# Side-chain swaps in a minibinder against a bacterial archease domain-containing protein

A methionine at the end of a target helix stands out in this site, meeting the binder through both backbone hydrogen bonding and nonpolar contact. It belongs to a bacterial archease domain-containing protein.

Target sequence: MASEEQKKQNQLRLTSMALTSLAQAVWETLGESAFSYSGLMGDELLRVMEKEMGLEIAGHTPKEVIMEVSRIFVDEFGYASDIEVEGDDDTLITLKVRQCINRKFSDRLDAAGVEKPFICPIMNACQAGLRRLGYKMREEVHKWHEGGGSIITFERVA

Starting 66-residue minibinder: SMDGLTPGEAVDFAQMLIMLATMKVLIDILREHAPGTAVDLDAFQEFLESVRREWLAEGRRKTGQN

Predicted complex (target, then binder):
């Protein structure tokens, strides 16, 4: 009989597989247009973080918000071992995400034909945070095999 | 707050809630753009909500939040 801990791990695995299937279905339907929903995915993530996990998303500039989301994902969630945030406010900001706990999940998405990791929660939470401040920034994301994670960029749209 | 959780519990809790939040929006997208499976999406959403309720209740119990 599975222990309570084993049952929880089984739920995480099954939920991850279901997420892969939903992401695949959305990508097959929308392709690149799926990125137009980055803000909505991020809005729900921030709501859960604030209302259900009791976290506060502080920051007054694009880089400050991105650094705060990154801190939460590293320090509070352990989602990655490190996130290096580079660049100048309001122009181009790059996140180098190292040793993401969902690296295997990201690989599963690639195998399923999802060409870009449009459901990256770090990217989407950052996008929603930027939108809350009134900034329009175009995102890009690519897998980063050497770092075991992703490289995410946010570029200001004039 | 997640202060009453072990590091492993905090990671699992965050991972589950993050996945469920993302899936909620993905279901809404599919309902809008691919409505031919609405019955399956409704049942799927109900299952995800039951999982979310279970994990939130467990998290509140372990951290003393209600």
């Amino acid at each position: 009989m599975a222990s309570e801990e084993q049952k929880k791990q089984n739920q995480l695995r099954l939920t991850s597989m279901a997420l892969t299937s939903l992401a695949q279905a959305v990508w097959e339907t929308l392709g690149e247009s799926a990125f137009s929903y980055s803000g909505l995915m991020g809005d729900e993530l921030l709501r859960v973080m604030e209302k259900e996990m009791g976290l506060e998303i502080a920051g007054h500039t694009p880089k400050e918000v991105i650094m705060e989301v990154s801190r939460i994902f590293v320090d509070e969630f352990g989602y990655a071992s490190d996130i290096e945030v580079e660049g100048d406010d309001d122009t181009l900001i790059t996140l180098k995400v190292r040793q993401c706990i969902n690296r295997k999940f990201s690989d599963r998405l690639d195998a399923a034909g999802v060409e870009k990791p449009f459901i990256c929660p770090i990217m989407n939470a950052c996008q929603a945070g930027l939108r809350r401040l009134g900034y329009k920034m175009r995102e890009e994301v690519h897998k980063w095999h050497e770092g075991g994670g992703s490289i995410i960029t946010f570029e200001r749209v004039a | 707050s997640m202060d009453g959780l072990t590091p492993g519990e905090a990671v699992d809790f965050a991972q589950m809630l993050i996945m469920l939040a993302t899936m909620k929006v993905l279901i809404d997208i599919l309902r809008e753009h691919a409505p031919g499976t609405a019955v399956d999406l409704d049942a799927f959403q109900e299952f995800l909500e039951s999982v979310r309720r279970e994990w939130l209740a467990e998290g509140r119990r372990k951290t003393g939040q209600n």

The binder's first helix lies along a largely hydrophobic surface, with its second helix adding contacts alongside. All structures and binding outcomes here are computed, not measured. Each mutant is compared with the baseline, the best design so far, and its swaps carry forward only where stated.

## Ala14Ser + Gln15Glu

In silico, the affinity of Ala14Ser + Gln15Glu is on par with the baseline. In the binder's first helix, Ser14 still meets target Phe77, and Glu15 still lies against target Leu12 and Ile101. Similar side-chain sizes probably let these contacts survive the added polarity.

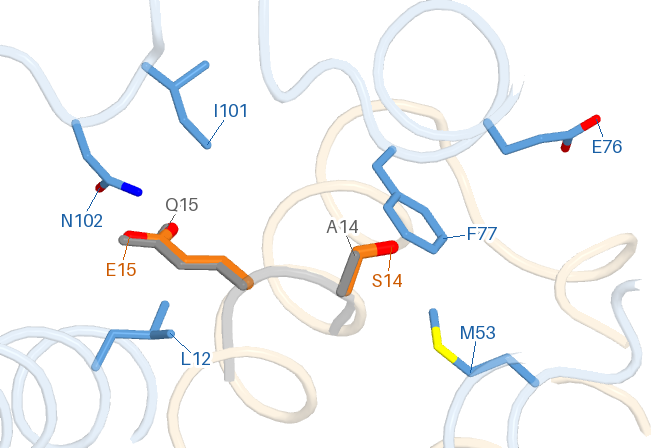
Ala14Ser + Gln15Glu, with old side chains in gray, new ones in orange and target residues, including Leu12, Phe77 and Ile101, in blue. Throughout, dashed lines are the polar contacts of just the one model drawn; the discussion ignores those that don't recur across predictions.

## Val25Tyr + Ile29Tyr

Against the target, Val25Tyr + Ile29Tyr is predicted to perform worse than the baseline. Binder position 25 keeps target Leu40 and Met41 but loses Glu44. Binder position 29 leaves target Val26 and Tyr37 for Leu30, Ala34 and a hydrogen bond to the Ser33 backbone. The rings may be too bulky to sit where the branched side chains do.

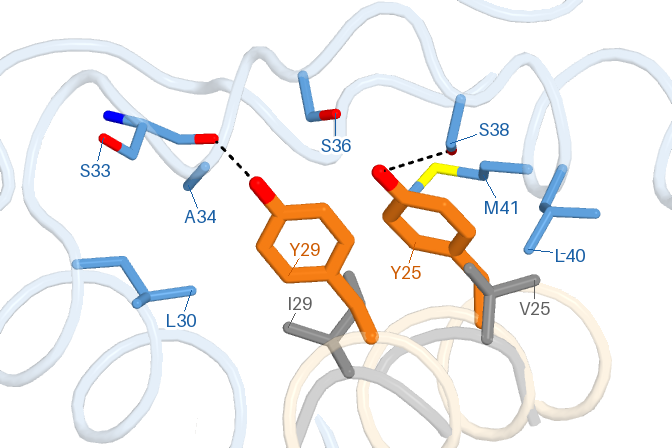
Val25Tyr + Ile29Tyr with target Leu30, Ser33, Ala34, Leu40 and Met41.

## Lys24Gln + Ile29Lys

Swap in Lys24Gln + Ile29Lys and modelled binding ends up much like the baseline's. Binder position 24 gives up its salt bridge to target Glu44 but also escapes the like charge of target Arg47, effects that may cancel. Binder Lys29 loses target Val26 while staying against Tyr37.

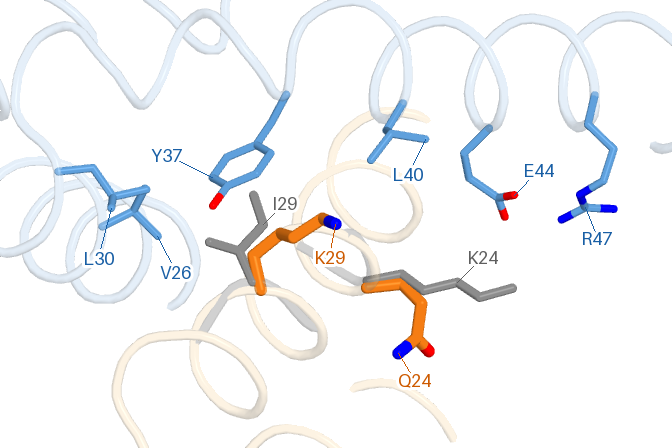
Lys24Gln + Ile29Lys with target Val26, Tyr37, Glu44 and Arg47.

## Leu17Val

The computed affinity of Leu17Val improves on the baseline, and the swap carries forward. The shorter side chain keeps target Val48 and releases Met53, which binder Phe13 now contacts, while binder Phe47 reaches target Thr15. The gain may come from neighbors settling differently, since position 17 itself adds no contact.

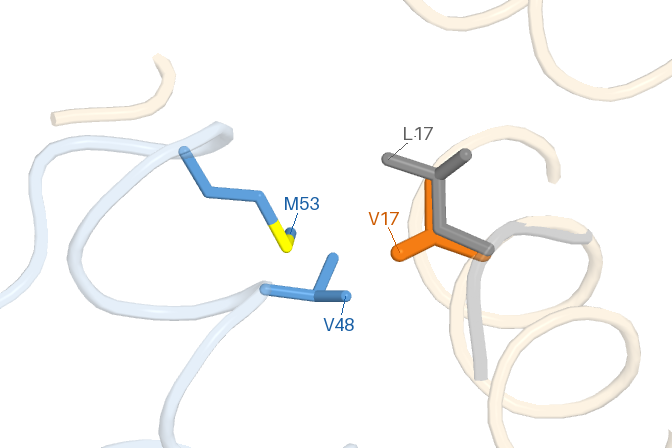
Leu17Val with target Val48 and Met53.

## Thr22Met

Thr22Met is predicted to fare worse than the baseline. Midway along the binder's first helix, methionine keeps target Leu19 but trades Ile119 for Met41 and Pro121. Binder Val17 and Ile18 lose target Val48 and Phe73, respectively, suggesting that a long side chain here disturbs the surrounding fit.

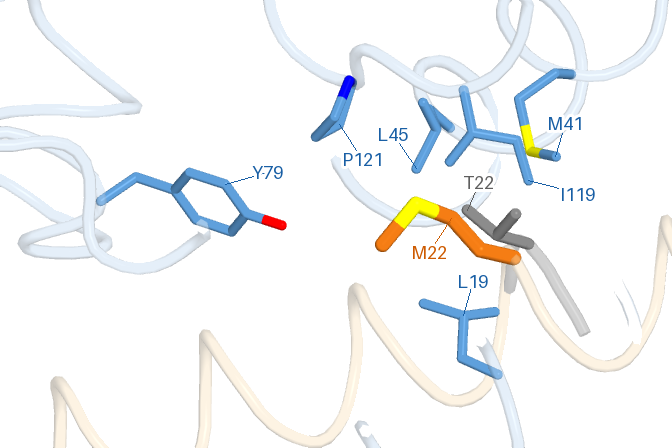
Thr22Met with target Leu19, Met41, Ile119 and Pro121.

## Lys24Arg + His33Leu

With Lys24Arg + His33Leu, the design is expected to bind about as well as the baseline. Binder Arg24 preserves the salt bridge to target Glu44. Binder Leu33 stays on target Leu30 and replaces a hydrogen bond to Tyr37 with nonpolar contact, apparently an even exchange.

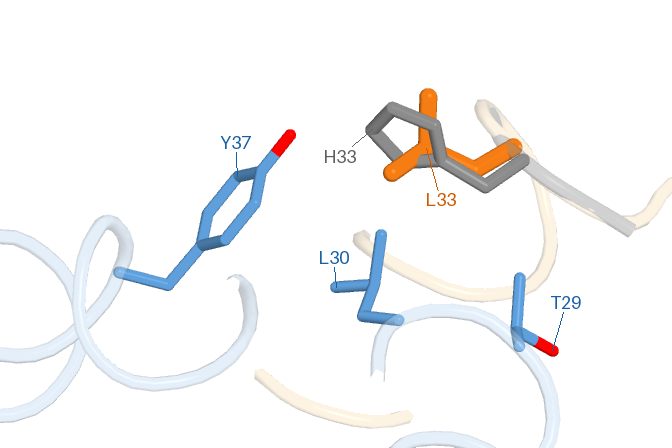
His33Leu with target Thr29, Leu30 and Tyr37.

## Ile29Leu + Leu30Ser

In silico, affinity declines relative to the baseline with Ile29Leu + Leu30Ser. Binder Leu29 retains target Tyr37 but loses Val26. Binder Leu30 rests on target Ala25 and Val26, whereas serine only grazes the surface. Poorer hydrophobic cover around target Val26 is a plausible cause, and either swap could contribute.

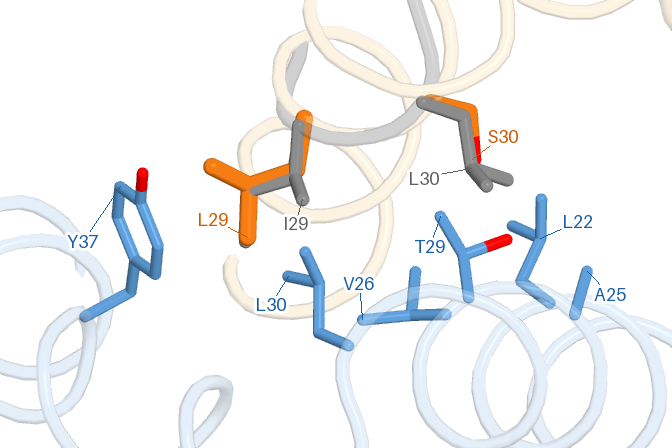
Ile29Leu + Leu30Ser with target Ala25, Val26 and Tyr37.

## Val11Arg + Phe44Met

Val11Arg + Phe44Met is predicted to outperform the baseline, and both swaps carry forward. Binder Val11 hardly reaches the target, but the longer arginine lies against target Ile101. In the binder's second helix, Met44 keeps target Ala18 and loses Leu22. Arginine's reach may help, though neither swap is tested alone.

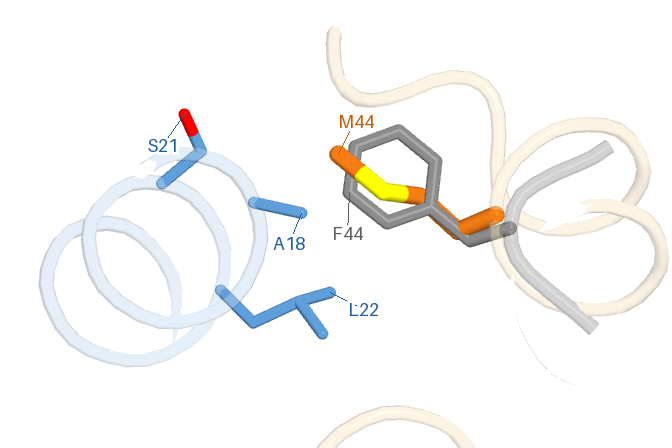
Phe44Met with target Ala18, Ser21 and Leu22.

## Arg11Val + Met16Trp

Introduce Arg11Val + Met16Trp and predicted binding becomes far weaker than the baseline's. Binder position 11 loses its hold on target Ile101. Binder Trp16 meets target Gln11, Leu12 and Thr15 as methionine does, but binder Asp12 loses target Gln9 and Leu12. The large indole may displace this end of the helix, compounding any cost of the reversion.

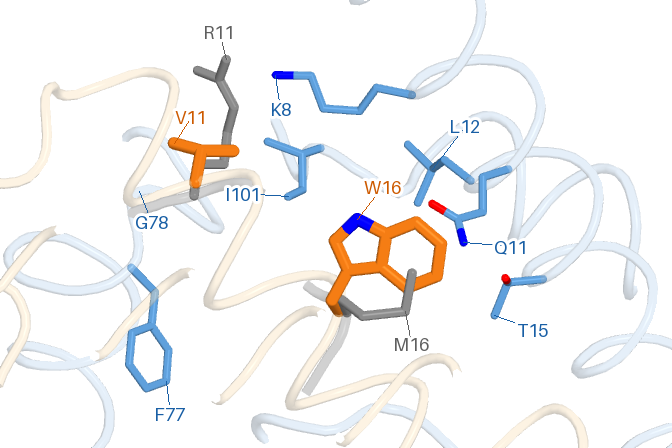
Arg11Val + Met16Trp with target Gln11, Leu12, Thr15 and Ile101.

## Ile27Tyr + Val39Leu

The modelled affinity of Ile27Tyr + Val39Leu falls below the baseline. Binder Tyr27 still contacts target Leu22, and binder loop position 39 still only skims target Ser21, Leu22 and Ala25. Contacts elsewhere are both gained and lost, leaving no clear explanation.

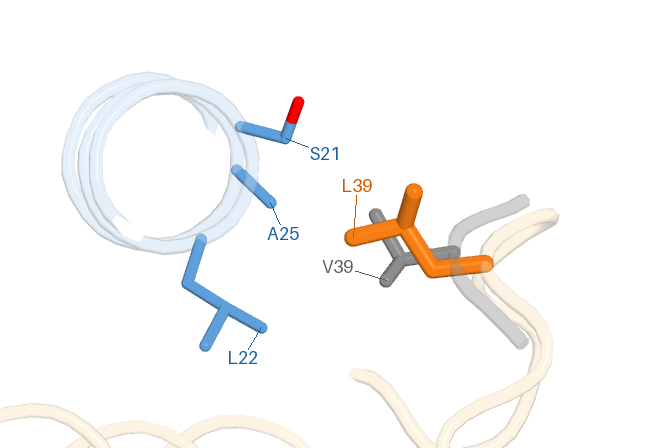
Val39Leu with target Ser21, Leu22 and Ala25.

## Asp12Glu + Val17Phe

Against the target, Asp12Glu + Val17Phe is predicted to perform on par with the baseline. Binder Glu12 keeps the hydrogen bond to target Gln9 and avoids the like charge of Glu5. Binder Phe17 holds target Met53 but loses Val48, both of which valine touches in this baseline. These changes may offset each other.

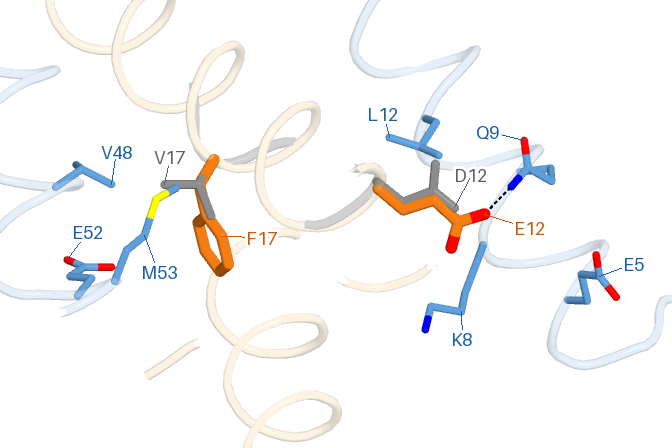
Asp12Glu + Val17Phe with target Glu5, Gln9, Val48 and Met53.

## Lys24Tyr + Leu30Lys

Swap in Lys24Tyr + Leu30Lys and the design is expected to bind far more weakly than the baseline. Binder Tyr24 forfeits the salt bridge to target Glu44. Binder Lys30 gains a hydrogen bond to target Thr29 but loses Val26. Because an earlier mutant tolerates losing that bridge, the charge placed on a hydrophobic patch is the likelier cause, though it is not isolated.

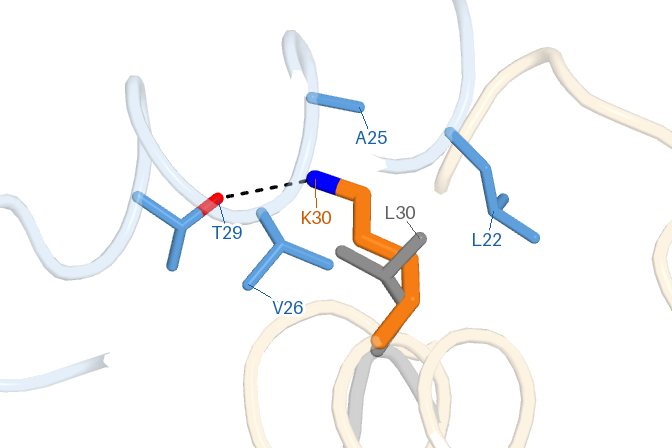
Leu30Lys with target Ala25, Val26 and Thr29.

## Gln15Asp

Computed affinity for Gln15Asp is level with the baseline. Binder Asp15 remains against target Leu12 and Ile101 but lacks the hydrogen bond that glutamine makes to target Asn102. That bond appears to contribute little.

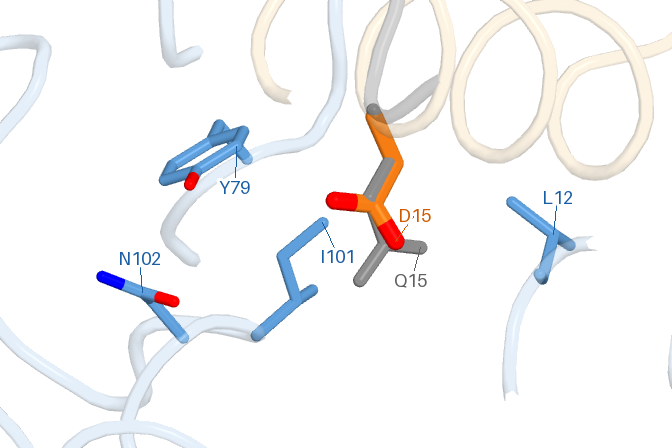
Gln15Asp with target Leu12, Ile101 and Asn102.

## Lys24Asn + Leu26Asp

Lys24Asn + Leu26Asp is predicted to perform far worse than the baseline. Binder Leu26 nestles among target Leu22, Ala23, Val26, Phe118 and Ile119, whereas aspartate retains only Leu22 and Val26. Binder Asn24 also loses the bridge to target Glu44. Stripping water from a carboxylate in a nonpolar pocket is probably the larger penalty.

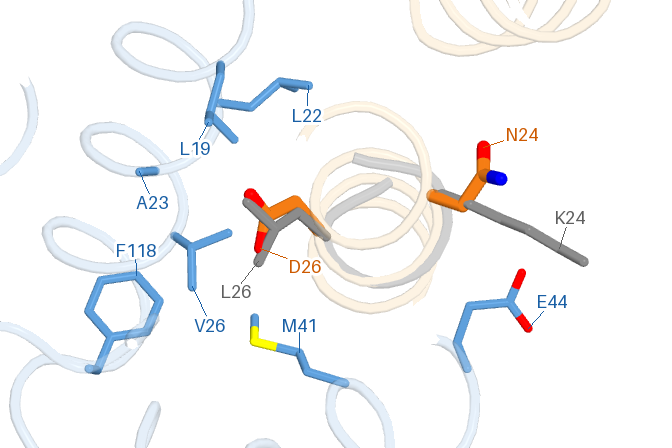
Lys24Asn + Leu26Asp with target Leu22, Val26, Glu44 and Phe118.

## Glu54Asp

With Glu54Asp, modelled binding ends up much like the baseline's. Shortening this side chain in the binder's second helix removes a hydrogen bond to target Gln11. Water may readily replace such a bond.

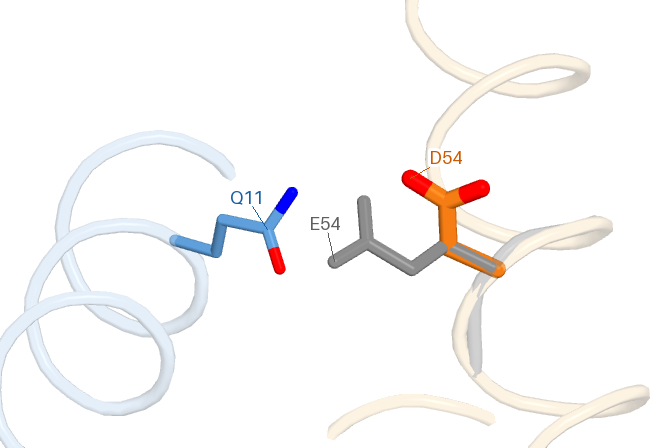
Glu54Asp with target Gln11.

## Ala10Trp + Met16Tyr

In silico, Ala10Trp + Met16Tyr has lower affinity than the baseline. Binder Trp10 gains target Met53 and a hydrogen bond to the Glu76 backbone. Binder Tyr16 bonds to the backbone of target Lys8 and Leu12 but leaves Thr15. As in the Trp16 mutant, binder Asp12 loses its bond to target Gln9, hinting that a ring at position 16 unsettles its neighbors.

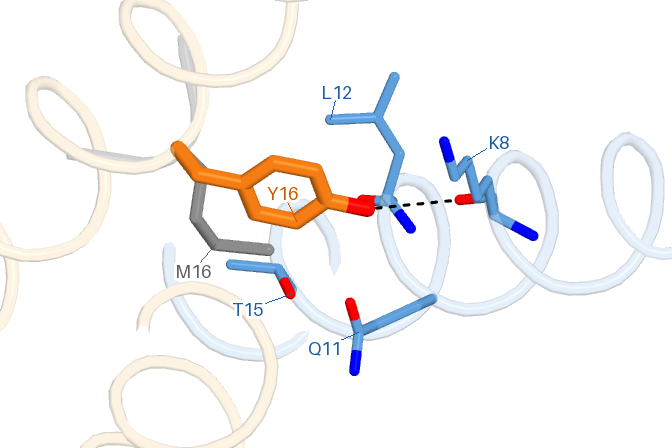
Met16Tyr with target Lys8, Gln11, Leu12 and Thr15.

## Val17Leu + Gly59Phe

Val17Leu + Gly59Phe is predicted to perform better than the baseline, and both swaps are kept. Binder Leu17 touches target Met53 but not Val48. In the binder's second helix, Phe59 also reaches target Met53, where glycine makes no lasting contact. Since valine earlier outranks leucine, the new ring plausibly supplies the gain, although it is not tested alone.

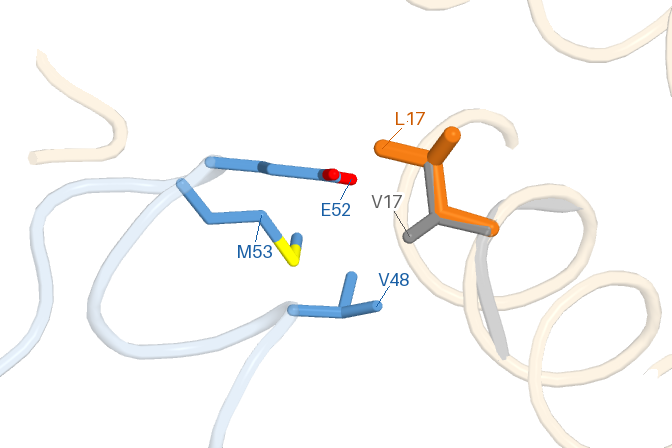
Val17Leu with target Val48, Glu52 and Met53.

## Val11Arg + Phe44Met + Gly59Phe

The best design overall carries these three swaps, with binder position 17 back at leucine. It is predicted to bind far better than the start, and its interface is modelled with confidence.

Final sequence: SMDGLTPGEARDFAQMLIMLATMKVLIDILREHAPGTAVDLDAMQEFLESVRREWLAEFRRKTGQN

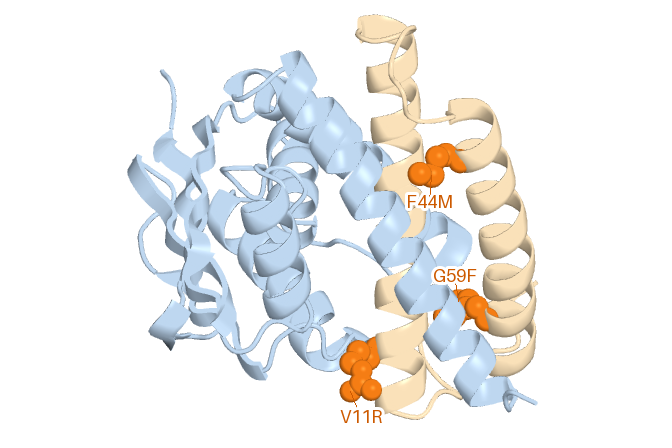
The final complex, with the target in pale blue, the binder in pale orange and binder Arg11, Met44 and Phe59 as orange spheres.

## What this target wants from a binder

The predictions favor a hydrophobic face along the binder's first helix: flexible Met16 against target Leu12 and Thr15, compact Thr22 against Leu19 and Ile119, and leucines at binder positions 26 and 30 around target Val26. Binder Ile18, Met19 and Met23 complete this face but are never varied. The best design adds a long side chain at binder position 11 toward target Ile101, methionine at 44, and a ring at 59 against target Met53.

The tested changes at binder positions 12, 14, 15, 33 and 54 appear tolerated, and the salt bridge from position 24 seems dispensable. The predictions disfavor methionine at binder position 22 and, on the evidence of paired swaps, aromatic rings at 16, tyrosines at 25 and 29 together, Tyr27 with Leu39, and polar or especially charged side chains at 26 or 30.